Editing a minibinder against Helicobacter ClpS

The target was the ATP-dependent Clp protease adapter protein ClpS from an unclassified Helicobacter.

Target sequence: MEEYKIDYEVKTRILLPKMSKVIMLNDDYTAMDFVVGILREIFAKQPSEAEHIMLKIHTEGKGICGIYPYDIAQTKAREARRRSKEAGFPLRILVEDE

Starting binder: QKDDPYSLDKIPEDLEFYADRANEATMLMLAGFISVYMIRKGISVDEAVEELKKNLKSEKAKELLVKVVKKYVNDDLIKLVKEALEAQ

All structures and binding outcomes described here were predicted by computer, and none was measured.

1. Pro5 to Glu, Leu28 to Phe and Leu80 to Ile were together predicted to be very damaging. In the starting binder, our first template, loop residue Pro5 rested on the target's Pro69, while Leu28 in helix 2 and Leu80 in helix 5 met the target's Val10 and Lys11, respectively. The variant could not be placed reliably, and with three contacts altered at once, no single edit could be blamed.

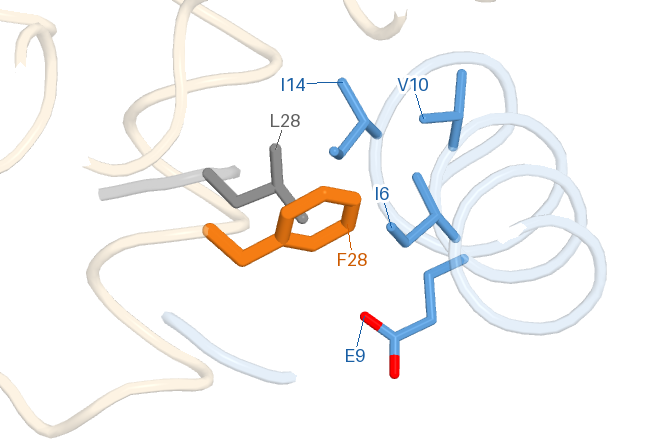
Leu28 to Phe near the target's Ile6, Glu9, Val10 and Ile14, with the old side chain gray, the new one orange and target residues blue. The close-ups each come from a single predicted structure, whose polar contacts are dashed; a bond that most other predictions lack is treated as absent in the text.

2. With Lys10 to Arg, Glu13 to Thr and Glu83 to Asp, the modelled interaction got much weaker. In helix 1, the binder's Lys10 had only grazed the target's Tyr68, but Glu13 had lain against the target's Ala44 and formed a salt bridge with its Lys76. The binder's Glu83 had no lasting partner. No dependable pose emerged, and the lost salt bridge was the likeliest suspect.

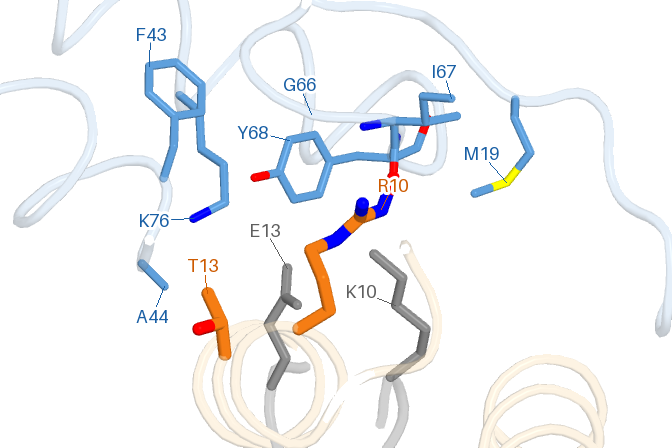
Glu13 to Thr and Lys10 to Arg, with target residues including Ala44, Tyr68 and Lys76.

3. The variant with Glu13 to Phe, Asp14 to Glu and Glu83 to Asp underperformed in silico. The new Phe13 covered the target's Glu41, Ile42 and Ala44, and the longer Glu14 took over the salt bridge to its Lys76. The binder's Phe17 also reached the target's Glu79, while Asp83 stayed off the interface. Relocating the bridge may have helped preserve a pose, but the template remained ahead.

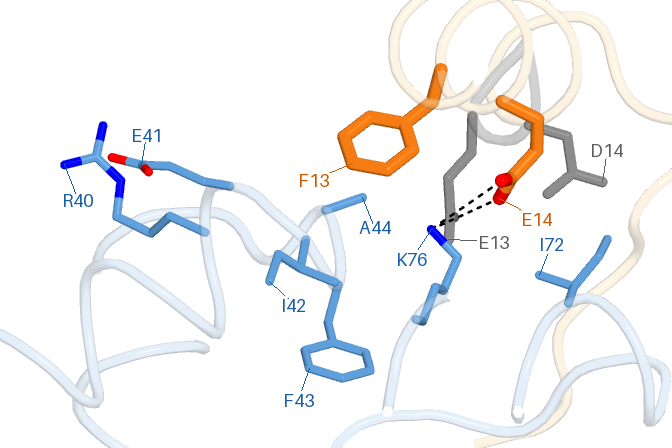
Glu13 to Phe and Asp14 to Glu, with target residues including Glu41, Ile42, Ala44 and Lys76.

4. Glu13 to Val, on its own, was computed to be strongly unfavorable. The binder no longer settled into a trustworthy position. Valine offers the target's Lys76 no charge, and its branched side chain suits a helix poorly, so either effect could have contributed.

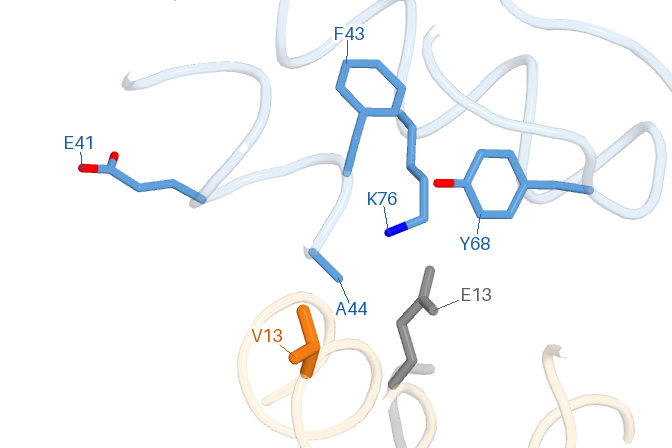
Glu13 to Val near the target's Phe43, Ala44, Tyr68 and Lys76.

5. Gln1 to Asn was predicted to be advantageous, and this variant became the template. Neither side chain at the binder's N-terminus made a persistent contact with the target, so the contacts did not explain the gain.

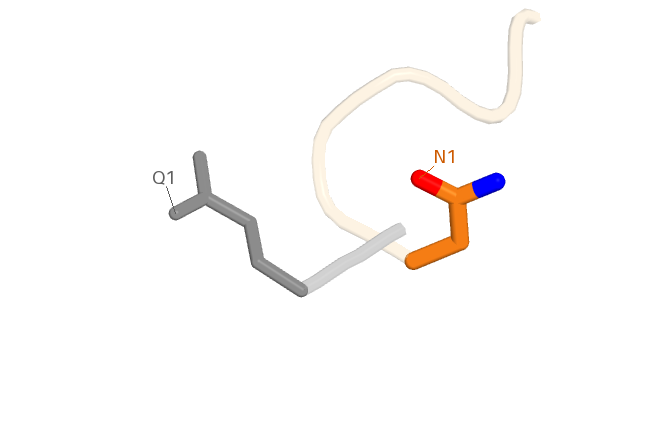
Gln1 to Asn, with the old binder laid onto the new pose and no target residue near enough to draw.

6. Combining Asp3 to Asn, Asp14 to Met and Tyr18 to Phe was predicted to be highly deleterious. In the binder's opening loop, Asn3 kept the contact with the target's Ile67 and removed a like-charge approach to its Glu98. In helix 1, Met14 leaned on the target's Ile72, which Asp14 had only brushed, and Phe18 kept Ile72 but lost the target's Thr75. These modest changes did not account for so large a drop.

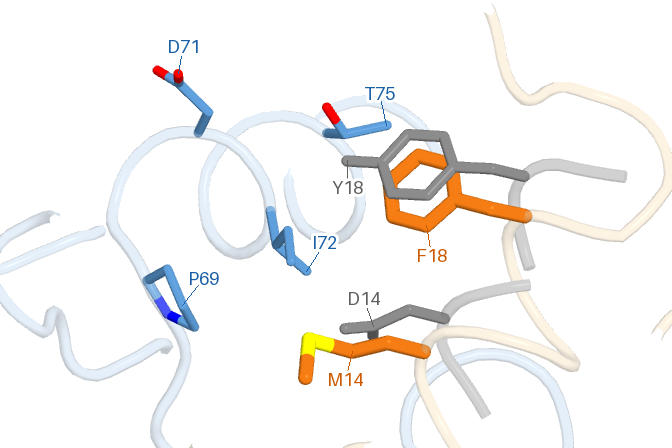
Tyr18 to Phe and Asp14 to Met beside the target's Pro69, Asp71, Ile72 and Thr75.

7. Asp14 to Met, Ala25 to Lys and Phe33 to Ser made the modelled interaction weaker. The pose shifted, with Met14 against the target's Pro69 and Ile72. In helix 2, Lys25 met the target's Ile14, replacing Ala25's backbone hydrogen bond to Arg13. Ser33 just reached the target's Leu15, whereas Phe33 had skimmed Arg13, Pro69 and Ile72.

The binder's opening loop changed partners too: Asp3 paired with the target's Lys45, Pro5 moved from Pro69 to Met19, and Tyr6 gave up both its packing and its hydrogen bond at Ile14 for a contact with Leu16. The new arrangement apparently did not repay those losses.

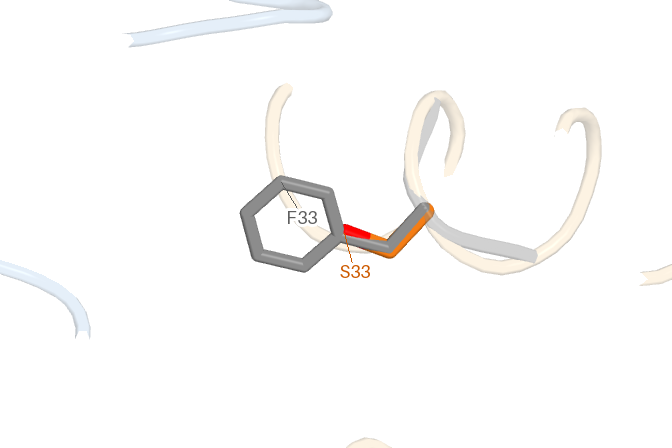
Phe33 to Ser, with the old binder laid onto the new pose and no target residue within drawing range.

8. The single edit Tyr6 to Gly was predicted to be severely damaging. This loop tyrosine had both lain against the target's Ile14 and hydrogen-bonded to its backbone. Glycine supplies neither ring nor hydroxyl and makes a loop more flexible, which probably explained why no reliable pose was found.

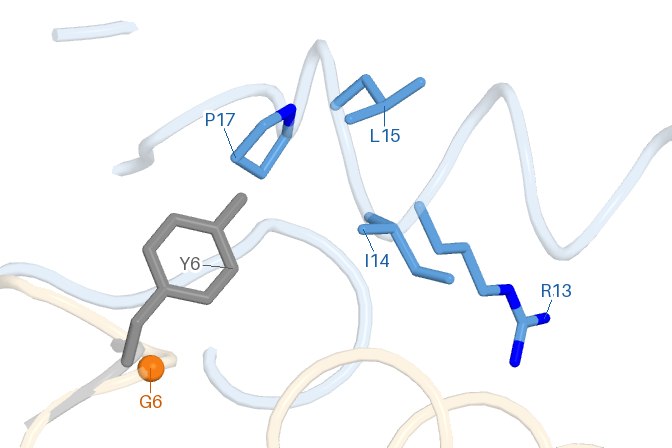
Tyr6 to Gly, with the variant laid onto the earlier pose, near the target's Arg13, Ile14, Leu15 and Pro17.

9. Phe17 to Trp, Leu28 to Trp and Leu80 to Ala were jointly computed to be unfavorable. In helix 1, Trp17 kept the target's Thr75 and Lys76 and added Ile42 and Glu79. Leu28 had met the target's Ile6 in this template, whereas Trp28 spread across Glu9, Val10, Arg13 and Ile14. Ala80 retained only glancing contacts where Leu80 had pressed on the target's Asp7.

Elsewhere, the binder's Val81 gained the target's Val10, but Glu83 approached the like-charged Asp7, Tyr18 lost Thr75, and Gln88 lost its hydrogen bond to the Leu15 backbone. The bigger rings seemed to add surface at the expense of fit, although the shortened residue 80 could equally have been responsible.

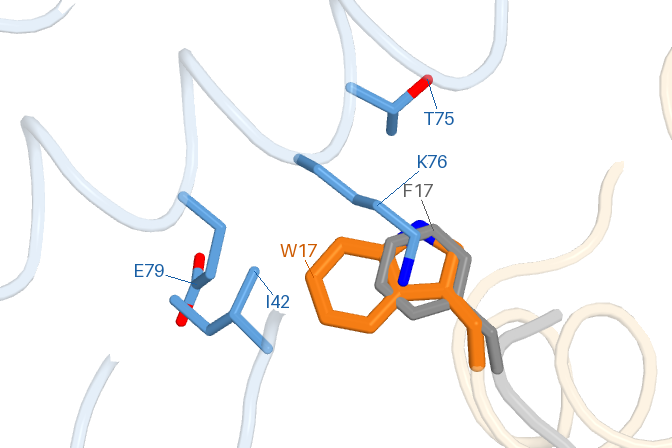
Phe17 to Trp among the target's Ile42, Thr75, Lys76 and Glu79.

10. The Gly32 to Tyr variant underperformed badly in silico. This helix 2 glycine had sat just within reach of the target's Ile14, and the variant had no well-defined placement. A large ring probably could not fit where the two proteins came so close.

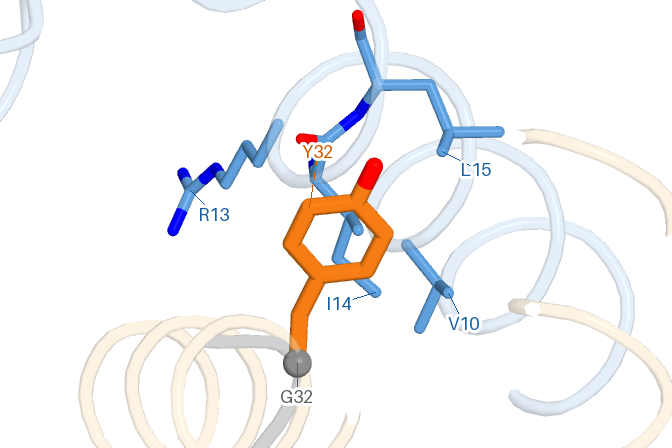
Gly32 to Tyr, with the variant laid onto the earlier pose, beside the target's Val10, Arg13, Ile14 and Leu15.

11. With Thr26 to Val, the modelled interaction became far weaker. The binder lost its defined pose even though this helix 2 threonine had made no regular contact with the target. Valine is similar in shape but lacks the hydroxyl, so an effect within the binder was conceivable, but the interface contacts offered no explanation.

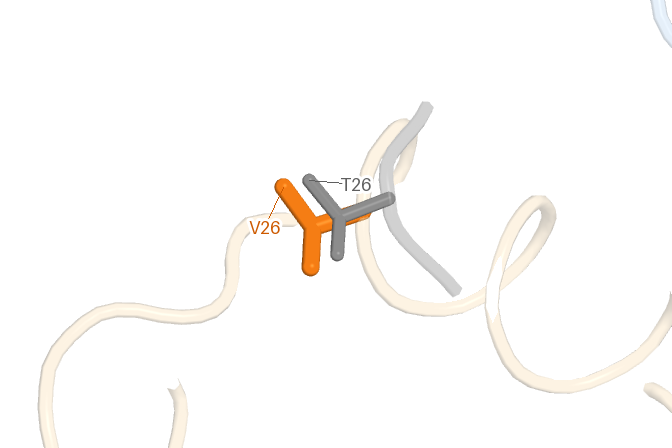
Thr26 to Val, with no target residue close enough to show.

12. Glu13 to Val, Arg21 to Trp and Val81 to Ala were predicted to be strongly deleterious as a set. The binder's Arg21, in the loop after helix 1, had lightly touched the target's Thr75 and Glu79, and Val81 in helix 5 had brushed its Ile14 and Leu15. No credible pose remained. Since Val13 alone had done as much in variant 4, little could be learned about the other two edits.

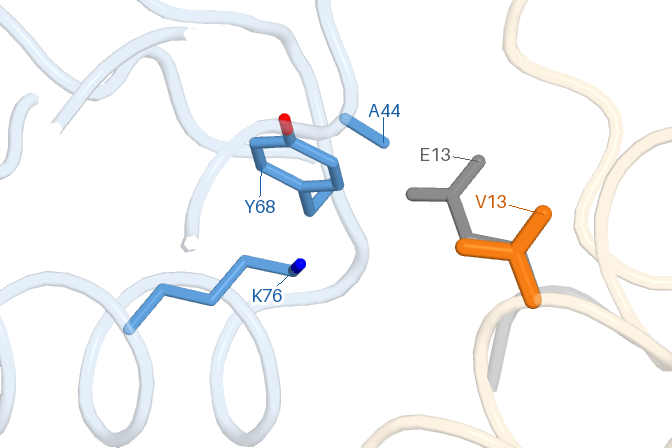
Glu13 to Val, with the variant laid onto the earlier pose, near the target's Ala44, Tyr68 and Lys76.

13. Glu13 to Val alone, now on the Asn1 template, was again computed to be very unfavorable. The glutamate's contacts with the target's Ala44 and Lys76 gave way to an uncertain placement, as they had in the starting background.

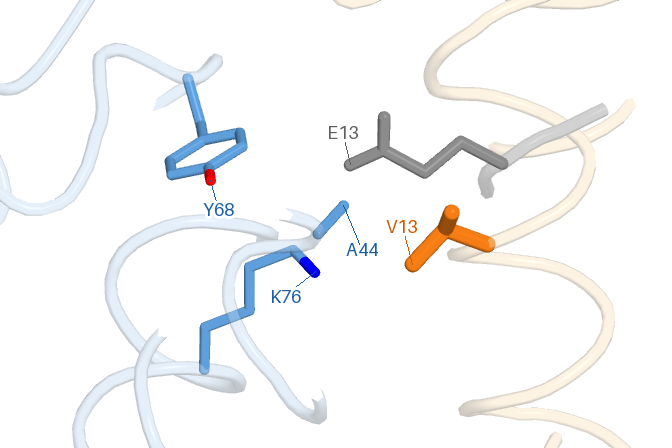
Glu13 to Val beside the target's Ala44, Tyr68 and Lys76.

14. Phe17 to His, Phe33 to Ile and Leu80 to Phe together fell far short of the template in silico. The edits put a more polar ring where the binder had met the target's Thr75 and Lys76, removed the ring near its Pro69 and Ile72, and added bulk by its Asp7. Without a reliable pose, their effects could not be separated.

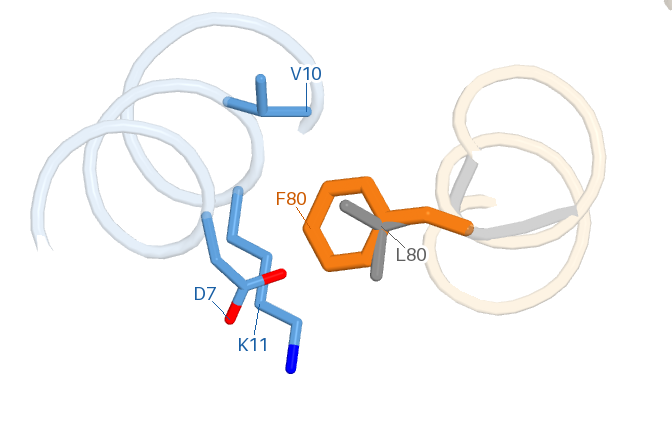
Leu80 to Phe, with the variant laid onto the earlier pose, near the target's Asp7, Val10 and Lys11.

15. Phe33 to Trp was predicted to be very damaging. The phenylalanine had made only light contact with the target's Arg13, Pro69 and Ile72, yet enlarging it left the binder without a convincing position. Light contact evidently did not mean spare room, and the site may be selective for shape.

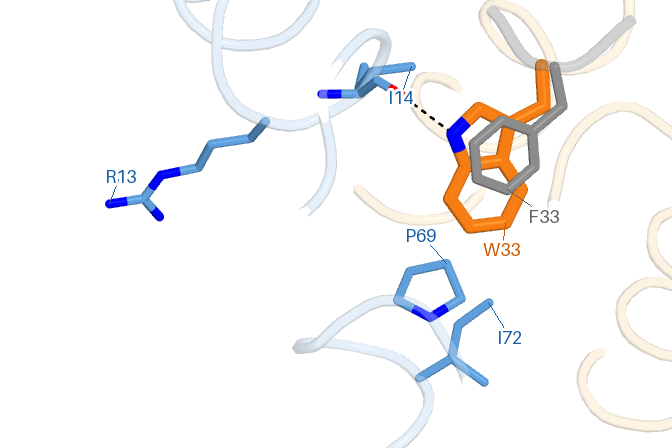
Phe33 to Trp among the target's Arg13, Ile14, Pro69 and Ile72.

16. After Pro5 to Leu, the modelled interaction was much weaker. The binder's proline had rested on the target's Pro69, and the variant could not be docked with any certainty. Leucine is also nonpolar, so proline's compact ring or its stiffening of the loop was probably what mattered.

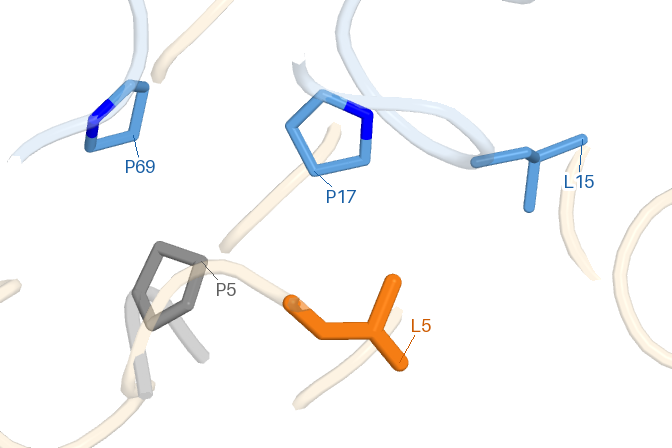
Pro5 to Leu, with the variant laid onto the earlier pose, near the target's Leu15, Pro17 and Pro69.

17. Tyr6 to Asp, Leu28 to Ile and Ala84 to Val were collectively computed to be highly unfavorable. In the template these positions had met the target's Ile14, Ile6 and Leu15, respectively, and the variant yielded no dependable pose. Loss of the tyrosine was a plausible cause, given variant 8, but was not isolated here.

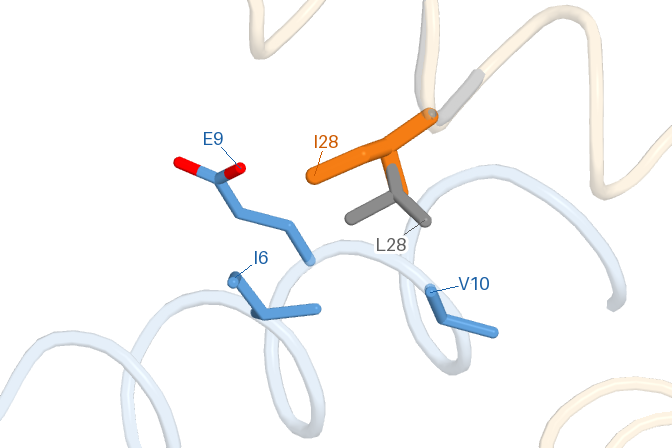
Leu28 to Ile, with the variant laid onto the earlier pose, beside the target's Ile6, Glu9 and Val10.

18. Tyr18 to Phe, Thr26 to Ser and Leu28 to Ile were together predicted to be beneficial, and all three passed into the template. Phe18 held both the target's Ile72 and Thr75, so the tyrosine hydroxyl appeared dispensable. Ser26 stayed off the interface and, unlike the earlier valine, kept a hydroxyl. Ile28 left the target's Ile6 and only grazed Ile14, while the binder's Arg21 settled against the target's Glu79.

No edit could be credited individually. Phe18 and Ile28 had each appeared in a much poorer variant, a reminder that an edit cannot be judged from one combination.

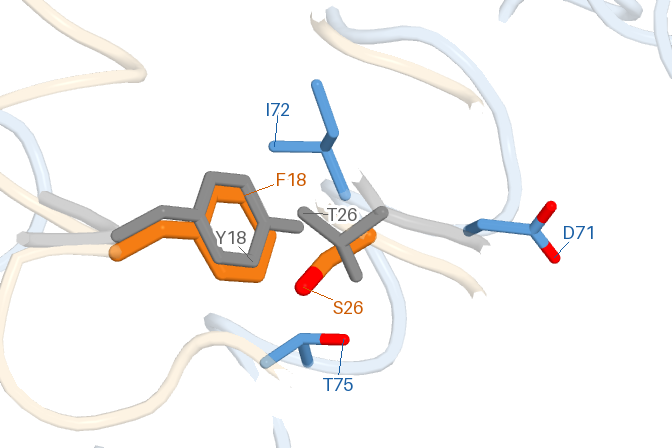
Tyr18 to Phe and Thr26 to Ser, shown with the target's Asp71, Ile72 and Thr75.

19. Phe33 to Ile was predicted to be severely deleterious. In the new template Phe33 sat against the target's Ile14 and Pro69, whereas Ile33 lost Pro69 and scarcely reached Ile14. Taken with the tryptophan result, this suggested that a flat ring of phenylalanine's size was needed to span the two.

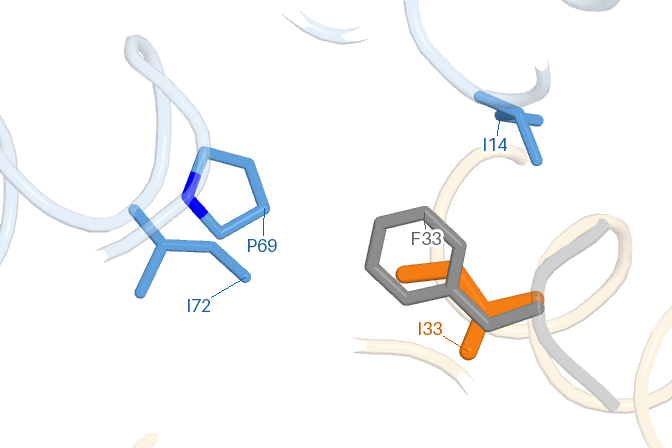
Phe33 to Ile near the target's Ile14, Pro69 and Ile72.

The best design was variant 18, carrying Gln1 to Asn, Tyr18 to Phe, Thr26 to Ser and Leu28 to Ile. It far outperformed the starting binder in silico, and its interface was predicted with confidence.

Final binder: NKDDPYSLDKIPEDLEFFADRANEASMIMLAGFISVYMIRKGISVDEAVEELKKNLKSEKAKELLVKVVKKYVNDDLIKLVKEALEAQ

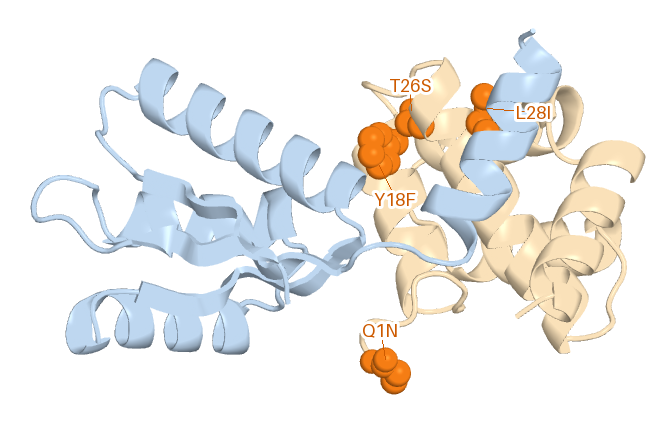
The final complex, with the target pale blue, the binder pale orange and the side chains that differ from the start as orange spheres.

Against this target, the predictions favored a closely fitted, mostly nonpolar interface with a few specific polar contacts. Single edits gave the clearest support to the binder's Pro5 against the target's Pro69, Tyr6 packed and hydrogen-bonded at the target's Ile14, Glu13 paired with its Lys76, and Phe33 spanning its Ile14 and Pro69. They also favored leaving position 32 as glycine.

Other contacts were seen in the final model but never tested alone. The binder's Phe17, Phe18 and Met29 covered the target helix bearing Ile72, Thr75 and Lys76, and Arg21 formed a salt bridge with Glu79 on that helix. At the binder's far end, Leu80 met the target's Asp7 and Val10, Ala84 and Leu85 met its Leu15, and Gln88 hydrogen-bonded to the Leu15 backbone.

The predictions argued against removing the acid at binder position 13, replacing Pro5 or Tyr6, adding bulk at 32, resizing the ring at 33, or putting valine at 26, even though that position lay off the interface. Larger side chains that simply touched more of the target brought no predicted gain in the combinations tried.